Side chains at the interface of a minibinder and EthD

Our target was EthD, a bacterial protein involved in the degradation of ethyl tert-butyl ether. The site on it took in a helical stretch, the loop that follows and a neighbouring strand. Facing that site was a helical minibinder of 76 residues.

The target sequence: MIRVSVLYANEPGKKFDHDYYKNRHMRLVSERLKDAGLVRYEVDKGIAGGAPGAPAPFISAGHLYFNSLADFQKGMGAHGKELMADIPNYTNIAPQIQISEVVV

The starting binder: SAVDAYREALEQVRASPDETIPSFFLYFLATIAIAEFGERDPEVREAAGIVIAGKGKPRKRDAIRFLRTYLRLAEQ

Folding the sequences together gives this model.
Amino acid sequence: MIRVSVLYANEPGKKFDHDYYKNRHMRLVSERLKDAGLVRYEVDKGIAGGAPGAPAPFISAGHLYFNSLADFQKGMGAHGKELMADIPNYTNIAPQIQISEVVV
Amino acid sequence: SAVDAYREALEQVRASPDETIPSFFLYFLATIAIAEFGERDPEVREAAGIVIAGKGKPRKRDAIRFLRTYLRLAEQ
């Protein structure tokens, strides 16, 4: 199983609309990628960093789970333009992306 | 298919009048390409890496180079 993590750094002066991301963007992502083998998704709201009193390094993250990288490629090939065009509706933060194998 | 989507992206980038391509779509495609080919193909790693450094605003020239590189390898 793979996880695609889309991470939004907690940057001064940047915006992030958590309600739009959760209720609009990630629902759209789920609807478009269902036929490409999306297994599940998660949406995070950052609450803290690891040190006492530290702010969250990421204000939000979205996680997409697929059985294979090929499934994610197929979904992004078919729908990725539409999904990426929606990003300005909730943030001006450039996403950081990590693709991981879920090992446990 | 994924190949068809990269081909369509190349056509749209070439048709754009802009010097930069304000699209996170290319950023995601470049990240996927590195995950697929990056460990075994330094050409993909370099071309995709330049697009990723643009963070959703890659230069048109760099986007075209990346998409051509991917398509050439994926069709072999």
């Amino acid at each position: 199983m793979i996880r695609v993590s889309v991470l939004y750094a907690n940057e001064p002066g940047k915006k992030f609309d958590h309600d739009y991301y959760k209720n609009r963007h990630m629902r759209l992502v789920s609807e478009r990628l269902k036929d490409a083998g999306l297994v599940r998704y998660e949406v995070d709201k950052g609450i803290a960093g690891g040190a006492p009193g530290a702010p969250a390094p990421f204000i939000s993250a979205g996680h997409l789970y697929f059985n294979s990288l090929a499934d994610f490629q197929k979904g992004m090939g078919a729908h990725g333009k539409e999904l990426m065009a929606d990003i300005p509706n909730y943030t001006n933060i450039a996403p950081q992306i990590q693709i991981s194998e879920v090992v446990v | 298919s994924a190949v068809d989507a990269y081909r369509e992206a190349l056509e749209q980038v070439r048709a754009s009048p802009d010097e930069t391509i304000p699209s996170f779509f290319l950023y995601f495609l470049a990240t996927i390409a590195i995950a697929e080919f990056g460990e075994r193909d330094p050409e993909v790693r370099e071309a995709a890496g330049i697009v990723i450094a643009g963070k959703g605003k890659p230069r048109k020239r760099d986007a075209i180079r990346f998409l051509r590189t991917y398509l050439r390898l994926a069709e072999q």

Every structure here was modelled, and each verdict came from a predicted score for the interface, with no affinity ever measured. Each trial was built on the best design so far, the reference, and compared with it.

We began with E8M/F28I. In the binder's first helix, E8 formed a salt bridge with target K81, while in its second, F28 lay among target V6, F72, M76, M84 and I97. Predicted binding was reduced, and the start remained the reference. The variant could not be placed reliably on the target, so no contacts told us which edit was responsible.

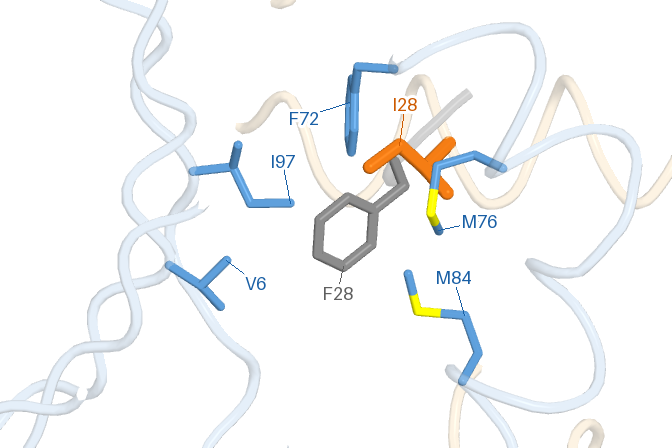
F28I beside target V6, F72, M76, M84 and I97, with the old side chain gray, the new one orange and target residues blue. These views use one predicted model apiece and draw its polar contacts as dashes; only those that persist from model to model count as bonds in the text.

Next came Y27I, in the second helix. The tyrosine rested on target P95 and I97 and hydrogen-bonded to the backbone of P95. Computed binding went up sharply, and this became the reference. Isoleucine kept both packing partners without the hydrogen bond. Elsewhere, binder F25 gained target M76, binder F24 lost target M84, and binder Y70 lost its hydrogen bond to target Q73. A compact aliphatic group probably suited this nonpolar patch better than a long phenol.

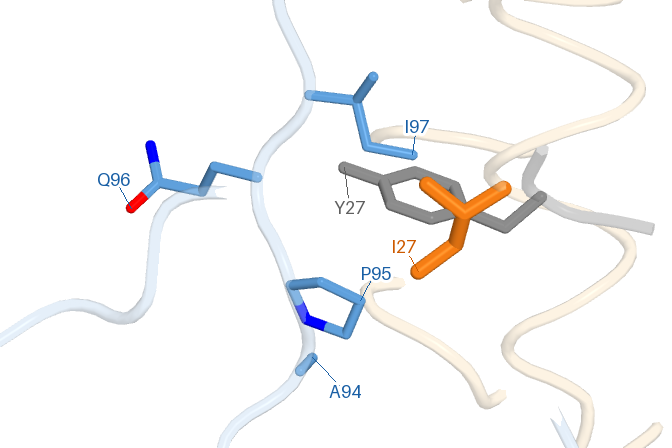
Y27I beside target A94, P95, Q96 and I97.

F28W enlarged the ring that now touched target V6, M76, M84 and I97. The variant was predicted to bind far worse and was dropped. Tryptophan reached target V4 and F72 as well, while binder F25 lost target M76. The indole may have been too bulky to let its neighbours settle, so a longer list of contacts did not mean a better fit.

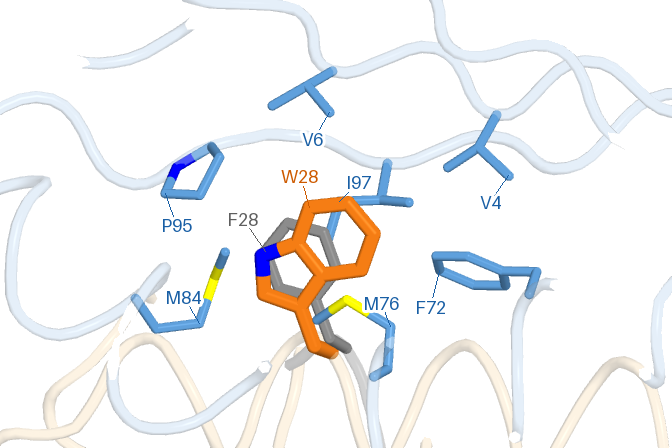
F28W among target V4, V6, F72, M76, M84 and I97.

With I27Q, an amide replaced the isoleucine lying on target P95 and I97. Predicted binding was greatly reduced, and I27 stayed. Glutamine restored the hydrogen bond to the P95 backbone but packed only on I97, while binder F24 and F28 regained target M84 and F72, respectively. Both residues that made this hydrogen bond had scored far below isoleucine, suggesting that nonpolar fit mattered more here.

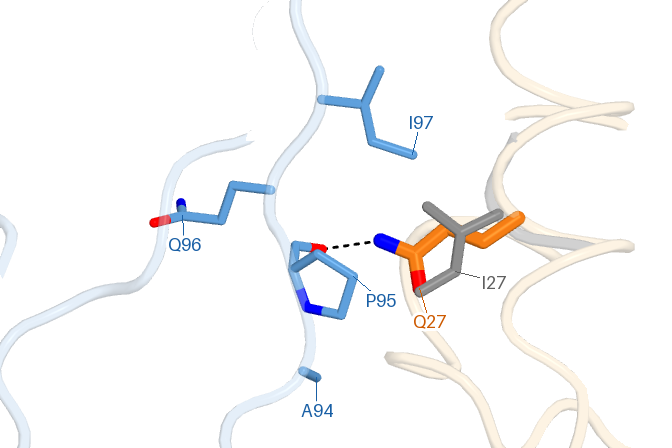
I27Q next to target A94, P95, Q96 and I97.

E8K reversed the charge of the binder glutamate paired with target K81. Predicted binding was essentially unchanged, and the reference kept E8. The lysine found no lasting partner on the target. The salt bridge was apparently worth little, as is common where water competes for the charges.

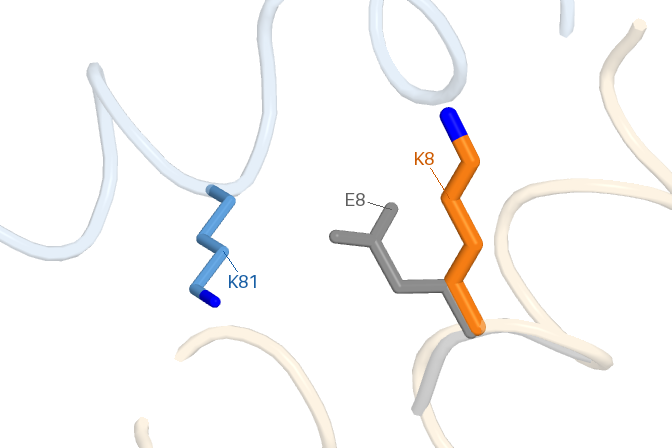
E8K near target K81.

The pair F25R/E36G altered two places on the second helix. F25 lay against target M76, G80, K81 and M84, and E36 hydrogen-bonded to target Q73. Computed binding went down, and neither edit was kept. Arginine retained only K81 and M84, glycine just grazed target L69, and binder Q12 lost its hydrogen bond to K81. A positive charge beside a lysine could have hurt, as could a flexible glycine in a helix, but the trial did not separate them.

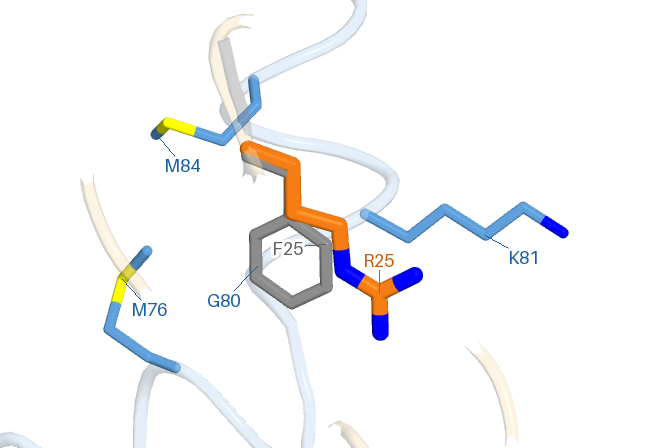
F25R with target M76, G80, K81 and M84.

Then we had F24Y/F28V. Binder F24 touched target I87, A94 and P95, where the helix gives way to the loop, and F28 still touched target V6, M76, M84 and I97. Predicted binding was improved, and both edits entered the reference. Tyrosine added target M84 and P88 to the old contacts, valine gave up V6, and binder F25 lost M76. Broader coverage at 24 or less crowding at 28 might explain the gain, though neither edit could be credited alone.

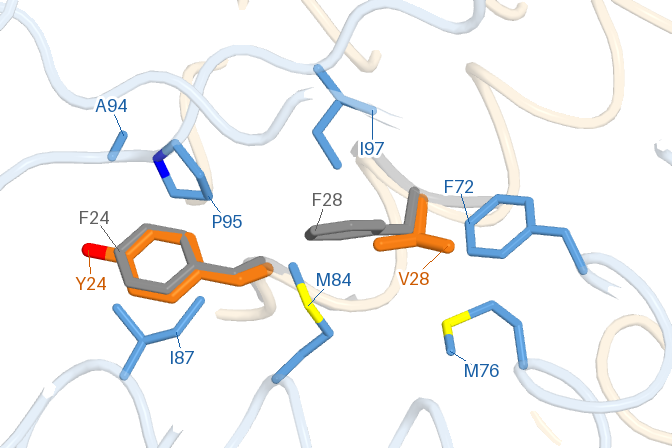
F24Y/F28V with target F72, M76, M84, I87, A94, P95 and I97.

Y24W put a double ring where tyrosine spanned target M84, I87, P88, A94 and P95. It was far inferior by the score, so Y24 remained. No trustworthy bound arrangement emerged. Perhaps the wider indole did not fit between helix and loop, but there were no contacts to confirm that.

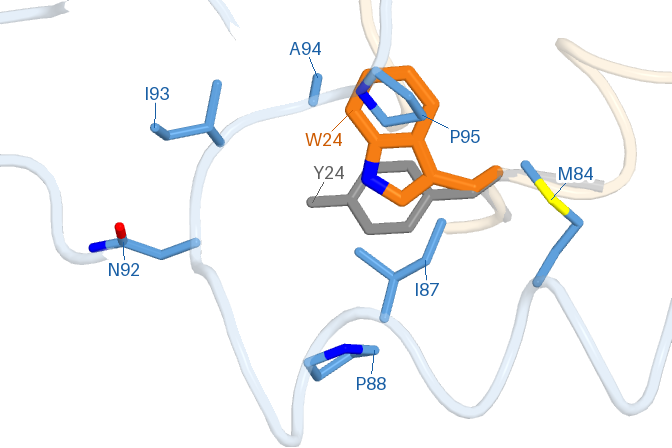
Y24W laid onto the earlier design's pose, near target M84, I87, P88, A94 and P95.

E36H exchanged the binder glutamate that hydrogen-bonded to target Q73 for histidine. Computed binding held about level, and the reference stood. Histidine also bonded to Q73 and additionally leaned on target L69. A negative charge therefore seemed unnecessary at this position.

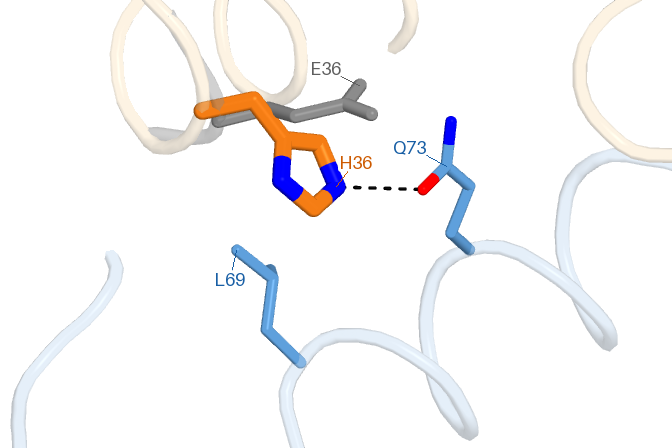
E36H beside target L69 and Q73.

In Y24T, a small polar residue replaced the ring covering target M84, I87, P88, A94 and P95. This was predicted to weaken binding greatly and was set aside. Threonine missed P88 and A94, and binder I27 came off target P95. The salt bridge from binder E8 to target K81, which had lapsed in the reference, returned without making up the loss. Threonine was probably too short to span this patch.

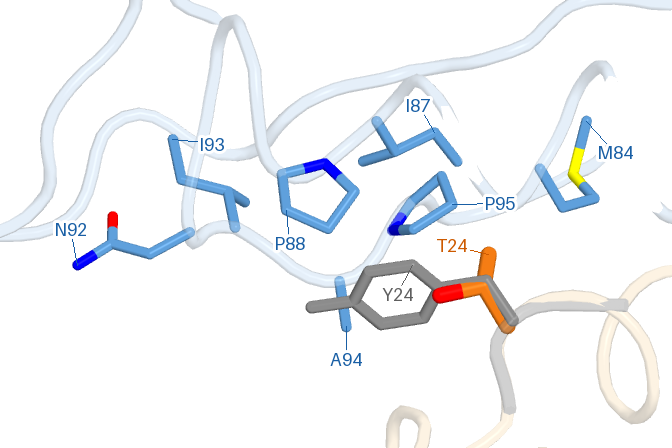
Y24T facing target M84, I87, P88, A94 and P95.

V28Y brought an aromatic ring back to where valine touched target M76, M84 and I97. The variant was predicted to bind worse, and V28 stayed. The new tyrosine extended to target V6 and F72, and the E8 salt bridge reappeared, but binder Y24 lost target M84 and P88. As with tryptophan at 28, extra reach seemed to come at a neighbour's expense. Placing a hydroxyl among nonpolar groups may have added to the cost.

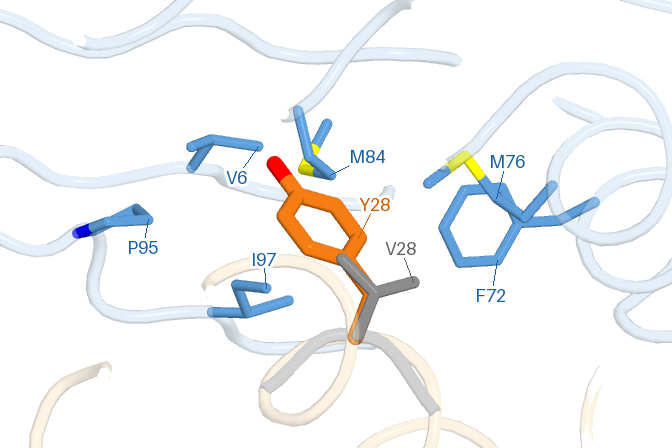
V28Y among target V6, F72, M76, M84, P95 and I97.

One helical turn along, I32W replaced an isoleucine nestled against target F72, Q73 and M76. Computed binding dropped steeply, and the edit was discarded. Tryptophan touched only Q73, to which it also hydrogen-bonded. Binder A2 and E36 both lost Q73, and binder A35 lost target L69. Such widespread losses suggested that the large ring propped this end of the interface apart.

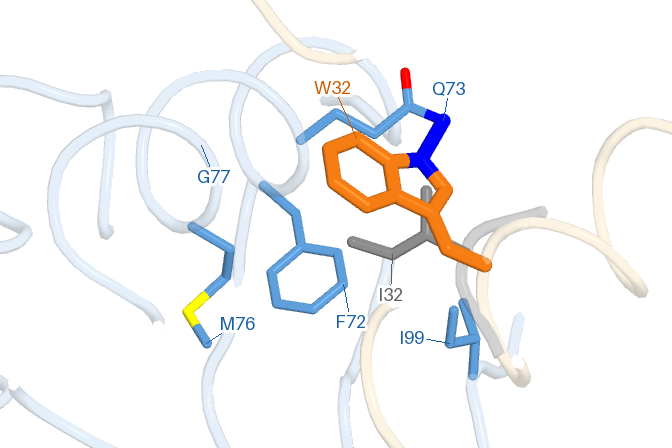
I32W with target F72, Q73, M76, G77 and I99.

A35E introduced an acid where the binder's alanine methyl group met target L69. Predicted binding was much reduced, leaving the reference as it was. The modelling gave no dependable placement for the binder. A long, charged side chain was plausibly a poor partner for leucine at such close range.

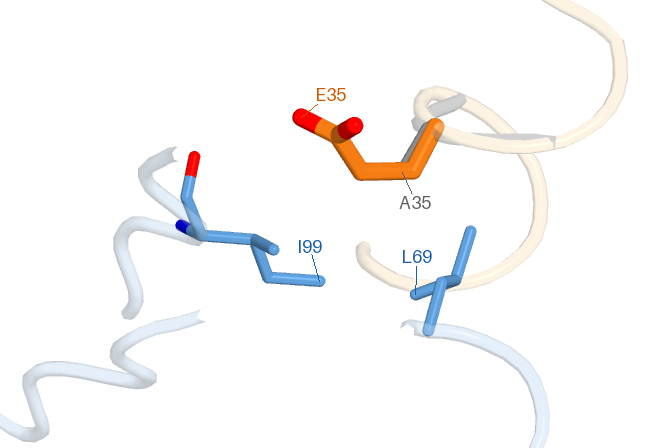
A35E laid onto the earlier design's pose, near target L69 and I99.

A35K tried the opposite charge at that same contact with target L69. It too was predicted to bind far worse, and alanine stayed. Again the bound arrangement was uncertain. Since both signs fared badly, the likelier trouble was added length, or burial of any charge at all.

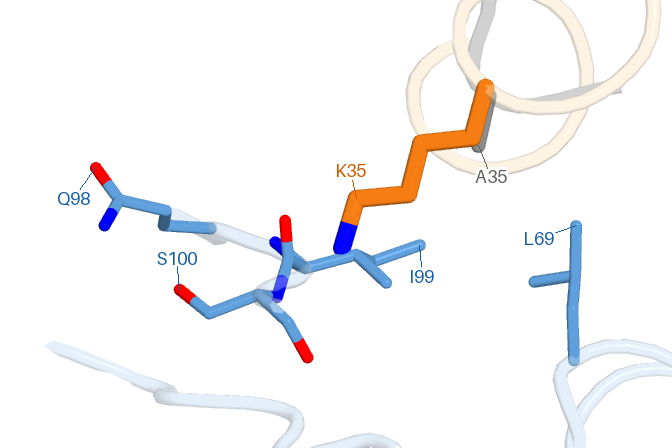
A35K laid onto the earlier design's pose, near target L69, Q98, I99 and S100.

V28I added one carbon to the valine sitting on target M76, M84 and I97. By the score it was far inferior, and it was not kept. The complex could not be modelled with confidence, just as with the earlier variant carrying I28. Isoleucine's particular shape may have been awkward here, but no contacts explained so large an effect from so small an edit.

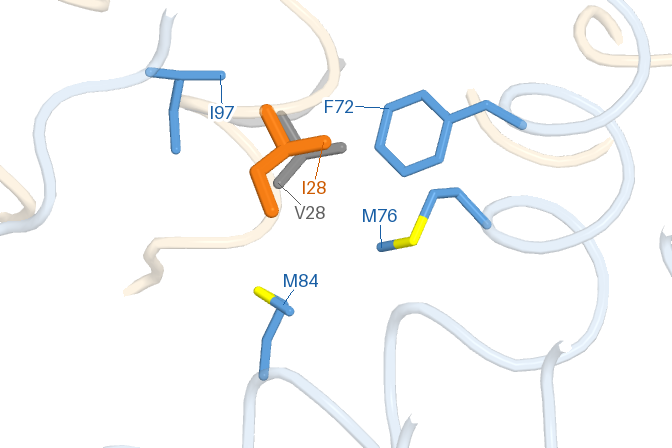
V28I beside target F72, M76, M84 and I97.

Near the start of the first helix, A2I enlarged an alanine that touched only target Q73. The edit was predicted to strengthen binding and joined the reference. Isoleucine kept Q73 and also reached target M76, which binder V28 and I32 already contacted. It probably extended the nonpolar cluster around that methionine.

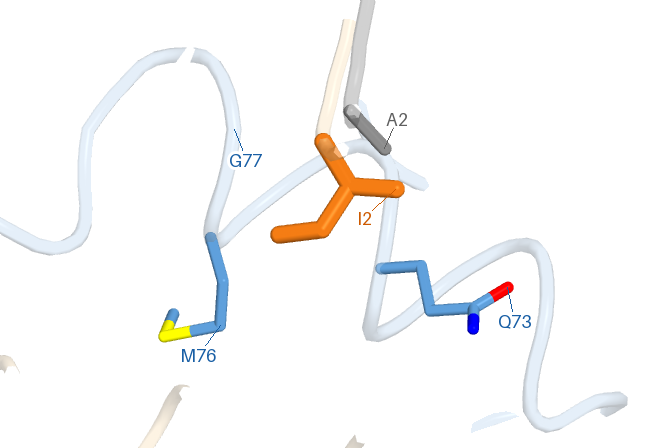
A2I with target Q73, M76 and G77.

E36D shortened the binder acid that hydrogen-bonded to target Q73. Predicted binding was about the same, so E36 remained. Aspartate made the bond too. Three different side chains had now reached Q73 and scored alike, which suggested a tolerant polar position.

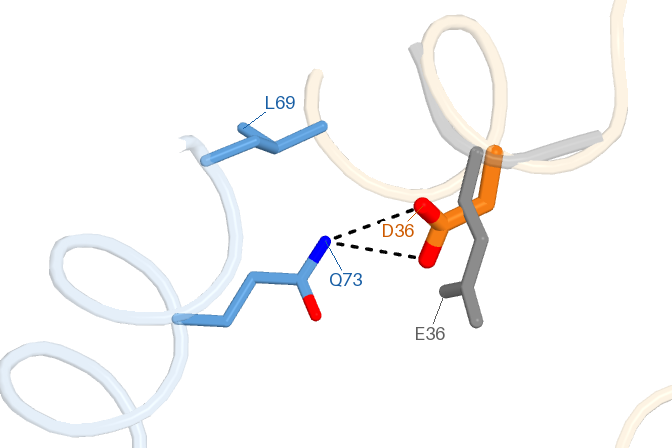
E36D next to target L69 and Q73.

Q12E/V28L changed the binder glutamine hydrogen-bonded to target K81, together with the valine on target M76, M84 and I97. Computed binding hardly moved, and neither edit was carried forward. Glutamate formed a salt bridge with K81, and leucine added target F72 to valine's contacts. Both edits may have been neutral, or they may have cancelled. Leucine has the same size as isoleucine, so bulk alone seemed unable to account for the results at 28.

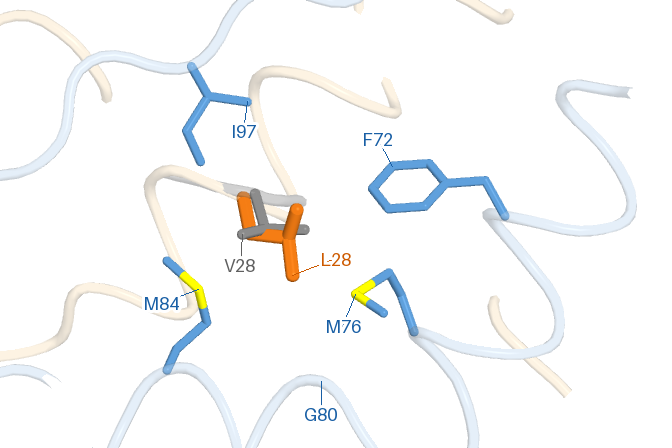
V28L among target F72, M76, G80, M84 and I97.

The best design of the series was therefore A2I/F24Y/Y27I/F28V. It was predicted to bind far better than the start, and its interface was modelled with confidence.

Its sequence: SIVDAYREALEQVRASPDETIPSYFLIVLATIAIAEFGERDPEVREAAGIVIAGKGKPRKRDAIRFLRTYLRLAEQ

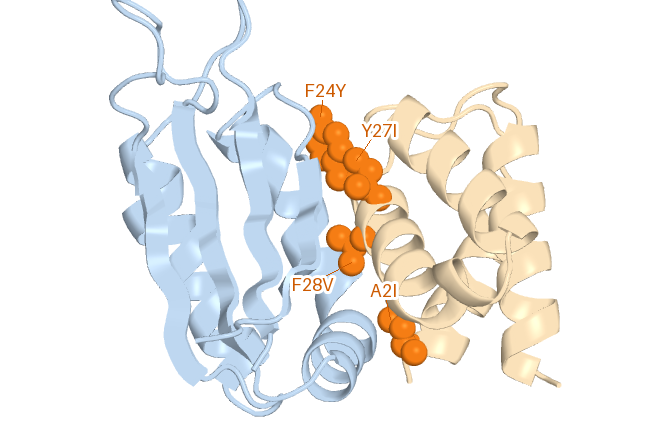
The whole final complex, with the target pale blue, the binder pale orange and the side chains that differ from the start as orange spheres.

So what did EthD want from a binder? The predictions favored a mostly nonpolar face on the second helix, with each side chain sized to its place. At binder position 24 they favored a single aromatic ring, tyrosine in the best design, reaching from target M84 to P95. At 27 they favored isoleucine on target P95 and I97 over side chains that bonded to the backbone. At 28, valine served against target M76, M84 and I97, and leucine appeared tolerable alongside Q12E. Binder I32 on the target helix and the small A35 against target L69 continued that face. F25, changed only in a pair, and T31, untested on target I97 and I99, completed it.

Around this core, the predictions favored isoleucine at binder position 2, reaching target M76, and accepted glutamate, aspartate or histidine at 36 as a partner for target Q73. Salt bridges to target K81 brought no evident gain. The things to avoid, by these predictions, were tryptophan at 24, 28 or 32, threonine at 24, tyrosine or glutamine at 27, tyrosine or isoleucine at 28, and a long, charged side chain at 35.